# Fitting a minibinder to replication protein RepB

A patch of greasy side chains bordered by charges asks two things of a binder: cover the hydrophobic surface closely, and find partners for the polar groups around it. Replication protein RepB from Bacillota posed this problem, with strands, a helix and loops all contributing to the site. All structures here were computer models, and every effect on binding was a prediction drawn from them, not a measurement.

Target sequence: MAKEQRSNKWAFLFYRESAPENYLEILEGFHIPFILSPWHDRDINRKTGELKKAHKHGAFFFDSLKSYNQVSELIKDKLKGPAHVEPIMSPKGMYDYFVHAENPEKTQYKIDDIEIGCGFELDKFLINNNNDAMIFYQLLLT

Starting binder, 92 residues: PEEENVRRIAEYFGLSEEEGRKVYRALRYVAEVDGESFERLFERLLREPAEYWADILSFGKLAILAGGEEDSDERADAISNALEIIRRVARR

Co-folded model of the target and the binder:
């Protein structure tokens, strides 16, 4: 399996300045379980020292294997985001990246600002992939 | 220093020194684009399996290509080379 271009989990991003205002309605219309990071609107470009454009990271959790092109077209055409997408192998790594949970040098984003849809089950995701976040989340529910 | 960290990567995954250097270089680009000190990123990764490293590299590649800077293609290619290595390790 030297070249694997198919996955059931795909990461993408889009920018606030170019994405449709109704991006959640668009995403819900795909009927693909999805999770979006908080808006990353306070990230710094380390090369220039300037504020990065506000963006969201996202992931689709398909029920079958999809190709790069199938996913790339959805992001480019419907969300007006960059066409490049990447398969996900570690949901723990994805979550850490979405909220900057283990990077104290970066702006910390709140789990409350995560957006989900189309049947994505955040509590099950956290149990399976990030016990520390799930413990915190359960404390909030009590 | 660079050579010590290359050796640590090579030992962590059972790679050649050349392969370890490719992964090291890709991580330098990821730390830069993500705005994270290399030392903090590296010490965190040395507690994680190859699958985690692959996703960190993948998100760094997404960020580099989305940024559209002059050398983005060259940096993304370096990350892709490292991803080939790390994904092979993850499939073991």
């Amino acid at each position: 399996m030297a070249k694997e271009q198919r996955s059931n989990k795909w990461a993408f991003l889009f920018y606030r300045e170019s994405a449709p205002e109704n991006y959640l309605e668009i995403l819900e219309g795909f009927h693909i379980p999805f999770i979006l990071s908080p808006w990353h609107d306070r990230d710094i470009n380390r090369k220039t020292g300037e504020l990065k454009k506000a963006h969201k990271h996202g992931a689709f959790f398909f029920d079958s294997l999809k190709s790069y092109n199938q996913v790339s077209e959805l992001i480019k055409d419907k969300l007006k985001g960059p066409a490049h997408v990447e398969p996900i192998m570690s949901p723990k790594g994805m979550y850490d990246y979405f909220v900057h949970a283990e990077n104290p040098e970066k702006t910390q984003y709140k789990i409350d600002d995560i957006e989900i849809g189309c049947g994505f089950e955040l509590d099950k995701f956290l149990i399976n992939n990030n016990n520390d976040a799930m413990i915190f989340y359960q404390l909030l529910l009590t | 220093p660079e050579e010590e960290n290359v050796r640590r990567i090579a030992e962590y995954f059972g790679l050649s020194e050349e392969e370890g250097r490719k992964v090291y270089r890709a991580l330098r680009y990821v730390a830069e684009v993500d705005g994270e000190s290399f030392e903090r990123l590296f010490e965190r990764l040395l507690r994680e399996p190859a699958e985690y490293w692959a996703d960190i590299l993948s998100f760094g590649k997404l960020a580099i290509l989305a940024g559209g800077e002059e050398d983005s293609d060259e940096r993304a290619d370096a990350i892709s080379n490292a991803l080939e290595i790390i994904r092979r390790v993850a499939r073991r």

The binder's fourth helix lay across the site, with Phe59 and Leu62 facing the hydrophobic patch. Every substitution was in the binder, and each mutant was compared with its parent, the top-scoring design at that point.

## Histidine in place of Arg87

With histidine in place of Arg87, the mutant scored level with the parent and was set aside. The arginine, in the fifth helix, had formed a salt bridge with the target's Glu86 and touched its Pro87 and Met89. Histidine kept only the Met89 contact, suggesting that the bridge was dispensable.

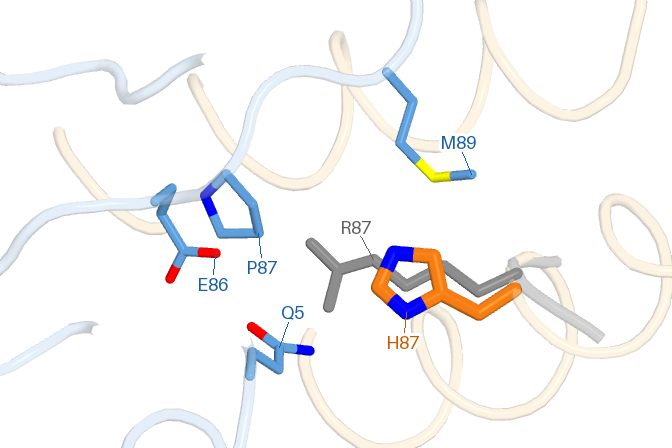
Histidine in place of Arg87 near the target's Glu86, Pro87 and Met89, with the old side chain gray, the new one orange and target residues blue. These views use one predicted model apiece and draw its polar contacts as dashes; the text counts only contacts that most of the models share.

## Glutamate in place of Ser37

Glutamate in place of Ser37 made no appreciable difference to the score, and the parent stayed. This loop serine had hydrogen-bonded to the target's Glu105. Glutamate gave that up and brought like charges together, perhaps tolerably because a loop at the rim can adjust.

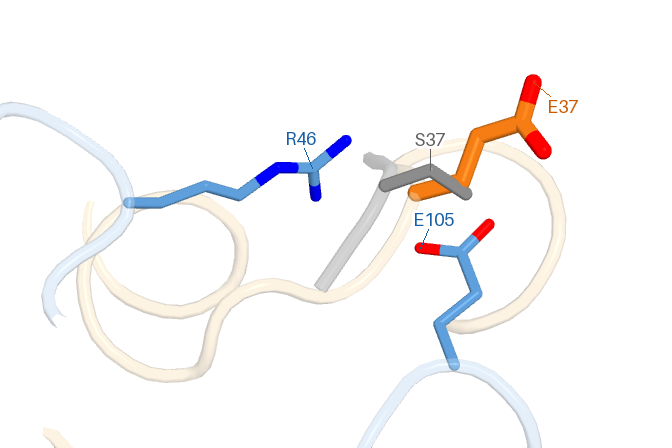
Glutamate in place of Ser37, with the target's Arg46 and Glu105.

## Methionine in place of Arg87, glutamine in place of Arg91

Methionine in place of Arg87, together with glutamine in place of Arg91, scored below the parent. The mutant could not be placed reliably on the target. Arg91 had rested against the target's Met1, and since histidine had been tolerated at 87, the lost Glu86 bridge alone seemed an unlikely cause.

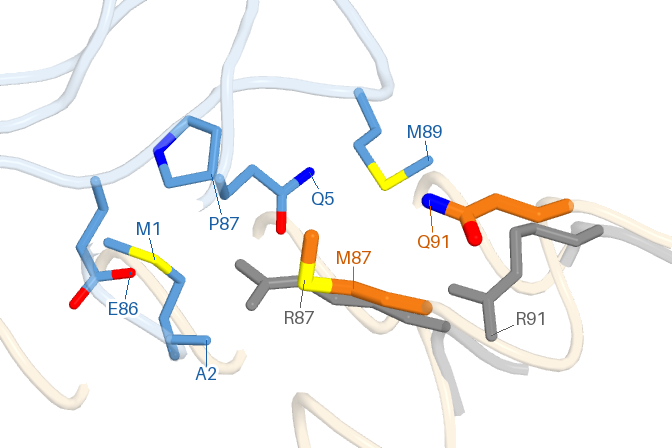
Methionine in place of Arg87 and glutamine in place of Arg91, near the target's Met1, Glu86 and Met89.

## Glutamate in place of Ser37, leucine in place of Phe59

Combining glutamate in place of Ser37 with leucine in place of Phe59 was predicted to destabilize the complex greatly. No dependable binding mode emerged. The phenylalanine had nestled among the target's Ala11, Met94, Tyr97 and Phe98. Because Glu37 alone had been neutral, the smaller leucine plausibly left this pocket underfilled, at least in this background.

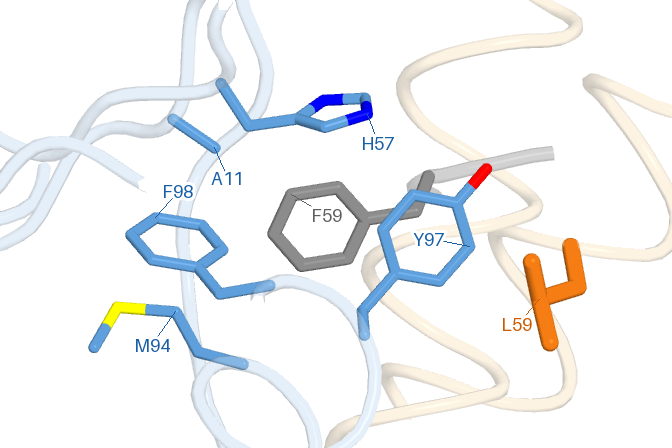
Leucine in place of Phe59, overlaid on the parent's pose, with the target's Ala11, Met94, Tyr97 and Phe98.

## Lysine in place of Asp55, tyrosine in place of Lys61

The mutant with lysine in place of Asp55 and tyrosine in place of Lys61 scored below the parent, and its position was uncertain. Asp55 had hydrogen-bonded to the target's backbone at Met89 and Ser90, while Lys61 had paired with the target's Glu86. Lysine cannot accept hydrogen bonds as a carboxylate does, and tyrosine has no charge, so either substitution could have been responsible.

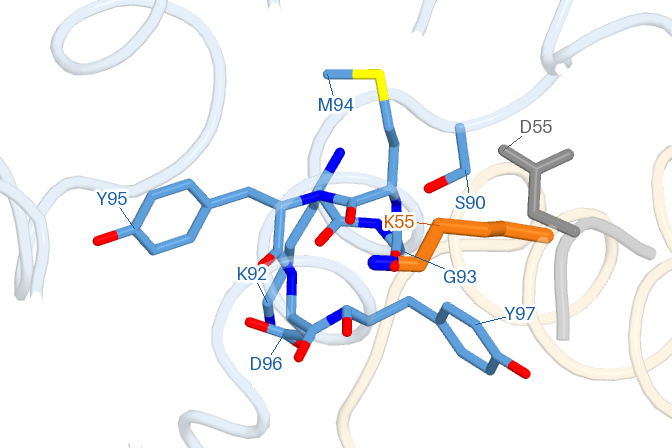
Lysine in place of Asp55, overlaid on the parent's pose, near the target's Ser90, Lys92 and Gly93.

## Alanine in place of Asp34, tyrosine in place of Phe59

Alanine in place of Asp34 with tyrosine in place of Phe59 was predicted to destabilize the complex, leaving no trustworthy pose. Asp34, in the second helix, had bonded to the target's Tyr97 and Lys106, which a methyl side chain cannot do. Tyrosine may also have pushed a hydroxyl into greasy surroundings.

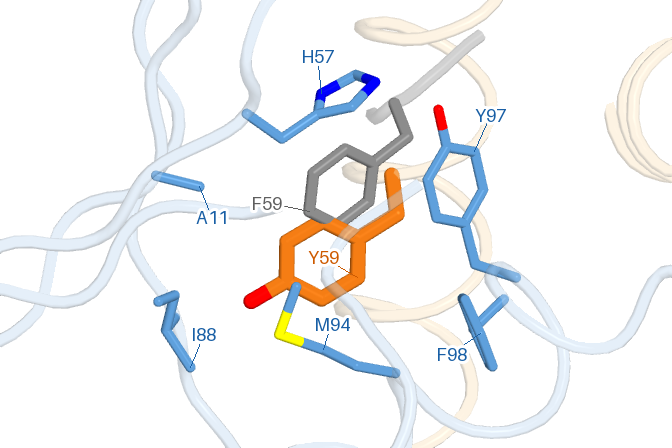
Tyrosine in place of Phe59, with the target's Ala11, His57, Met94 and Phe98.

## Lysine in place of Ser37, glutamate in place of Leu62

Lysine in place of Ser37 plus glutamate in place of Leu62 scored below the parent. Leu62 had covered the target's Ala11, His84, Val85 and Glu86. Burying an acid there, beside another acid, was the likelier problem, though the model was too uncertain to show it.

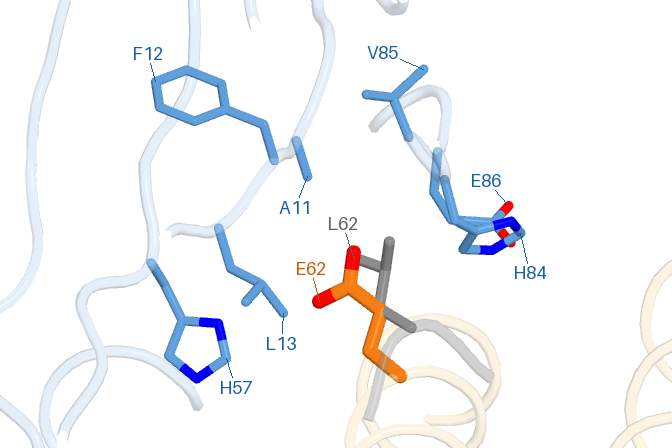
Glutamate in place of Leu62, with the target's Ala11, His84, Val85 and Glu86.

## Tyrosine in place of Leu62, glutamine in place of Glu69

The score fell below the parent's with tyrosine in place of Leu62 and glutamine in place of Glu69, and the docking was again unclear. Glu69, in a loop, had hydrogen-bonded to the target's Asn45, as glutamine could in principle also do. A ring too bulky for the leucine's niche was therefore a reasonable guess.

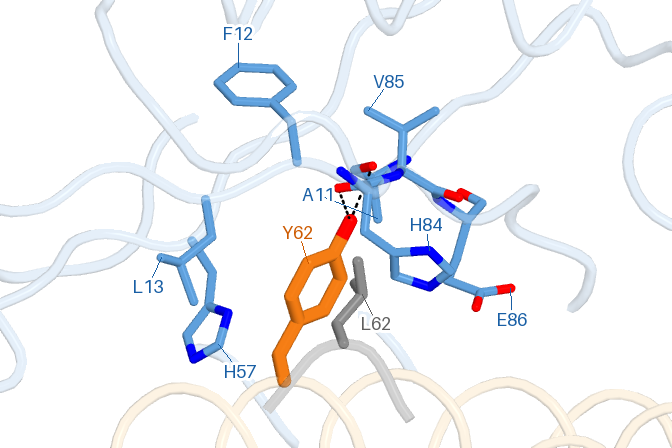
Tyrosine in place of Leu62, with the target's Ala11, Leu13, His84 and Glu86.

## Glutamate in place of Ala63

Glutamate in place of Ala63 was predicted to stabilize the complex, and this mutant became the parent. The alanine, in the fourth helix, had only grazed the target's Tyr97. Glutamate reached far enough to form a salt bridge with the target's Lys52 and hydrogen bonds with its His57 and Tyr97, apparently satisfying polar groups at the edge of the patch.

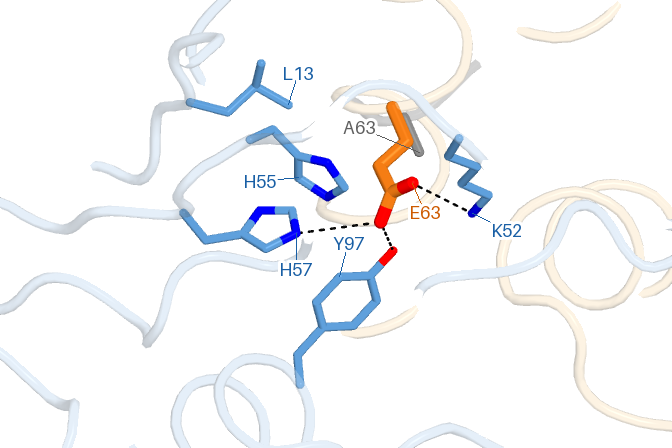
Glutamate in place of Ala63, with the target's Lys52, His57 and Tyr97.

## Glutamine in place of Arg87

Glutamine in place of Arg87 scored on a par with the new parent and was not kept. It traded the bridge to the target's Glu86 for a hydrogen bond to its Gln5, while still touching Met89. Once more, this position did not seem to need a charge.

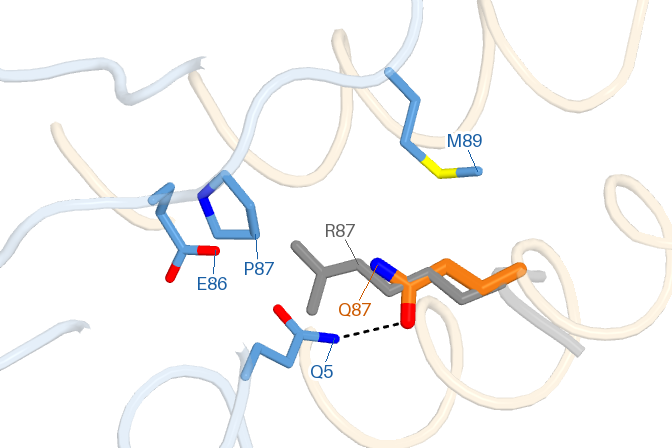
Glutamine in place of Arg87, with the target's Gln5, Glu86 and Met89.

## Phenylalanine in place of Tyr52, leucine in place of Phe59

Phenylalanine in place of Tyr52 with leucine in place of Phe59 scored above the parent, and both were carried forward. Phe52 still lay against the target's Lys92, Gly93 and Asp96. It lost the hydrogen bond to Asp96, which gained a salt bridge with the binder's Arg44. Leu59 held on to the target's Met94 and Tyr97 but released Ala11 and Phe98.

Leucine had earlier been part of a much poorer mutant. Glu63, now a helical turn away, may have changed what fitted here, but the gain could not be assigned to either substitution.

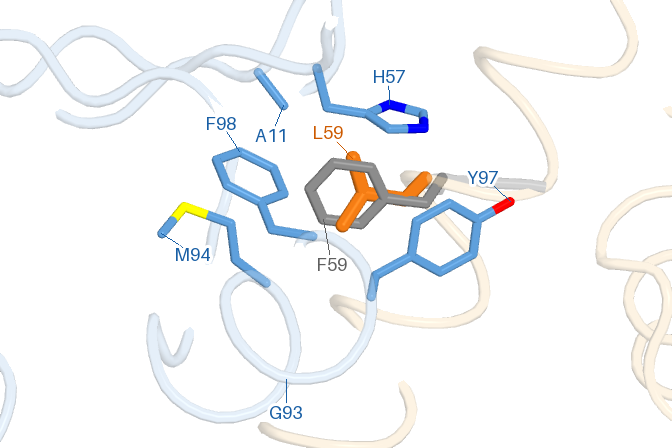
Leucine in place of Phe59, with the target's Ala11, Met94, Tyr97 and Phe98.

## Isoleucine in place of Gly60

Isoleucine in place of Gly60 scored below the parent. It pressed against the target's Tyr97, which glycine had hardly reached, but the binder's Asp34 lost contact with that ring and its Glu36 and Arg44 lost contacts nearby. The added bulk may have nudged neighboring helices out of position.

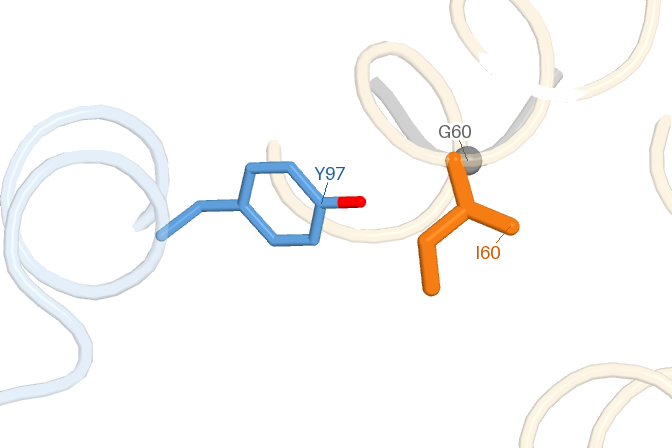
Isoleucine in place of Gly60, beside the target's Tyr97.

## Arginine in place of Glu63, aspartate in place of Asn81

Arginine in place of Glu63 with aspartate in place of Asn81 was predicted to destabilize the complex severely. Arginine found a salt bridge with the target's Asp43, but sat near its positive Lys52 and Lys106 and lost the hold on His57 and Tyr97. Residue 81 made no lasting target contact in either form, so the charge reversal was the probable cause.

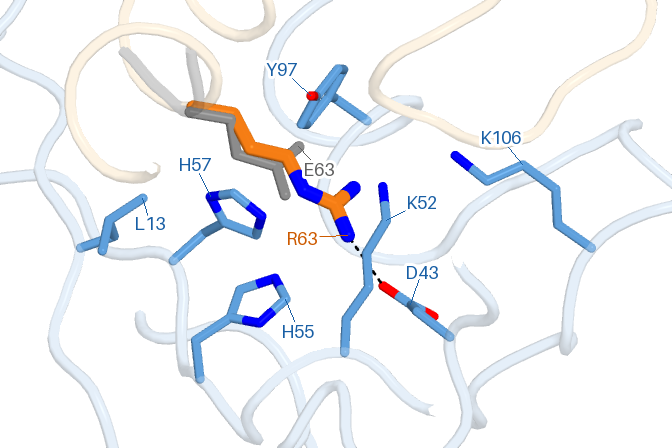
Arginine in place of Glu63, with the target's Asp43, Lys52, Tyr97 and Lys106.

## Valine in place of Glu48

With valine in place of Glu48, the mutant scored far below the parent. The glutamate, in the loop before the fourth helix, had formed a salt bridge with the target's Lys92, and valine offered no stable contact. The binder's Phe52 and Ile56 also lost some packing, suggesting that the bridge had pinned down this end of the helix.

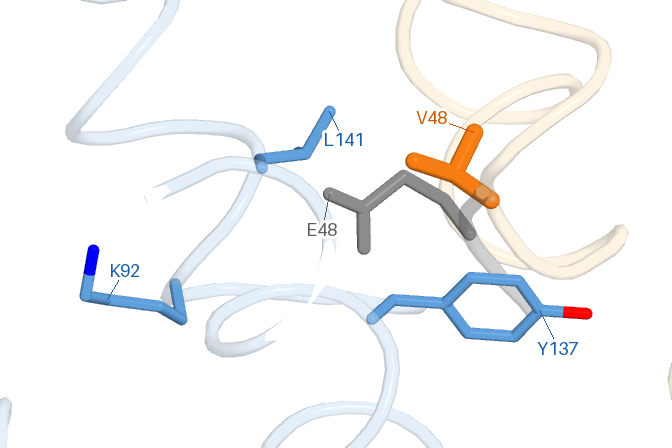
Valine in place of Glu48, with the target's Lys92, Tyr137 and Leu141.

## Arginine in place of Asp34, isoleucine in place of Leu62

Arginine in place of Asp34 with isoleucine in place of Leu62 was predicted to stabilize the complex, giving a new parent. Residue 34 switched its salt bridge from the target's Lys106 to Asp96 and lay along Tyr97 and His100. Isoleucine kept touching the target's Ala11, Phe12, Leu13 and Glu86 while exchanging His84 for Val85, and the binder's Leu59 gained contact with Ala11 and His57. The new charge pair, a snugger fit or both could have helped.

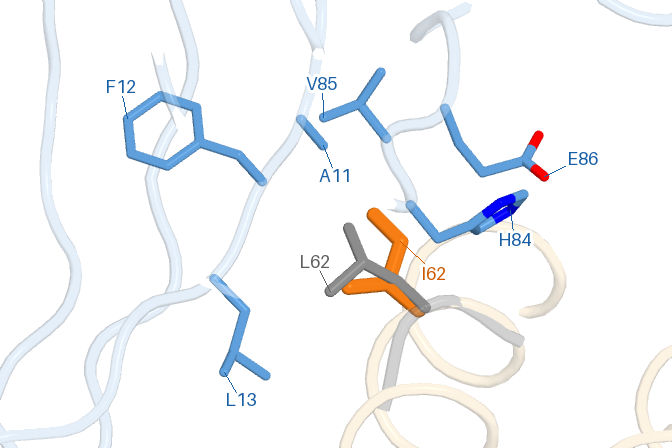
Isoleucine in place of Leu62, with the target's Ala11, Phe12, Leu13 and Val85.

## Phenylalanine in place of Leu59, alanine in place of Glu63

Phenylalanine in place of Leu59 with alanine in place of Glu63 scored far below the parent. Both restored starting residues. The ring kept leucine's contacts and added the target's Ile88, but alanine lost the bonds to its Lys52 and Tyr97. That loss probably mattered most, given the earlier gain from Glu63 alone.

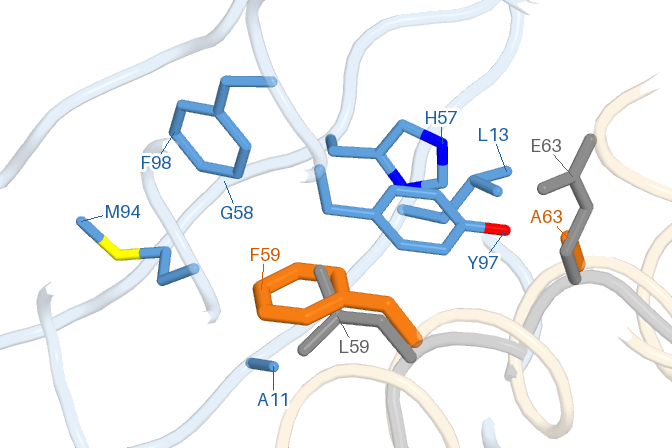
Phenylalanine in place of Leu59 and alanine in place of Glu63, with the target's His57, Met94, Tyr97 and Phe98.

## The final design

The best design carried Arg34, Phe52, Leu59, Ile62 and Glu63. It scored far above the starting binder, with a confidently modelled interface.

Final sequence: PEEENVRRIAEYFGLSEEEGRKVYRALRYVAEVRGESFERLFERLLREPAEFWADILSLGKIEILAGGEEDSDERADAISNALEIIRRVARR

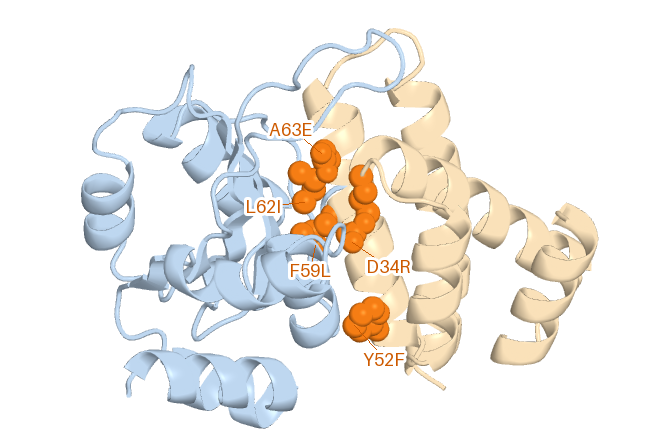
The final complex, with the target pale blue, the binder pale orange and side chains that differ from the start as orange spheres.

## What RepB wants from a binder

The predictions favored a fourth helix with a hydrophobic center and acidic anchors. The clearest evidence was for glutamate at binder position 63, facing the target's Lys52 and Tyr97, and at 48, facing its Lys92. Between them, leucine at 59 (alongside Glu63) and isoleucine at 62 covered the patch around the target's Ala11.

Evidence from paired substitutions was less certain, but supported an aromatic ring at 52, arginine at 34 near the target's Asp96, and keeping Asp55 and Lys61. Positions 37 and 87 tolerated some change.

The predictions argued against bulk at 60 and against removing the acid at 48 or 63. More tentatively, they disfavored tyrosine at 59 or 62 and a negative charge at 62.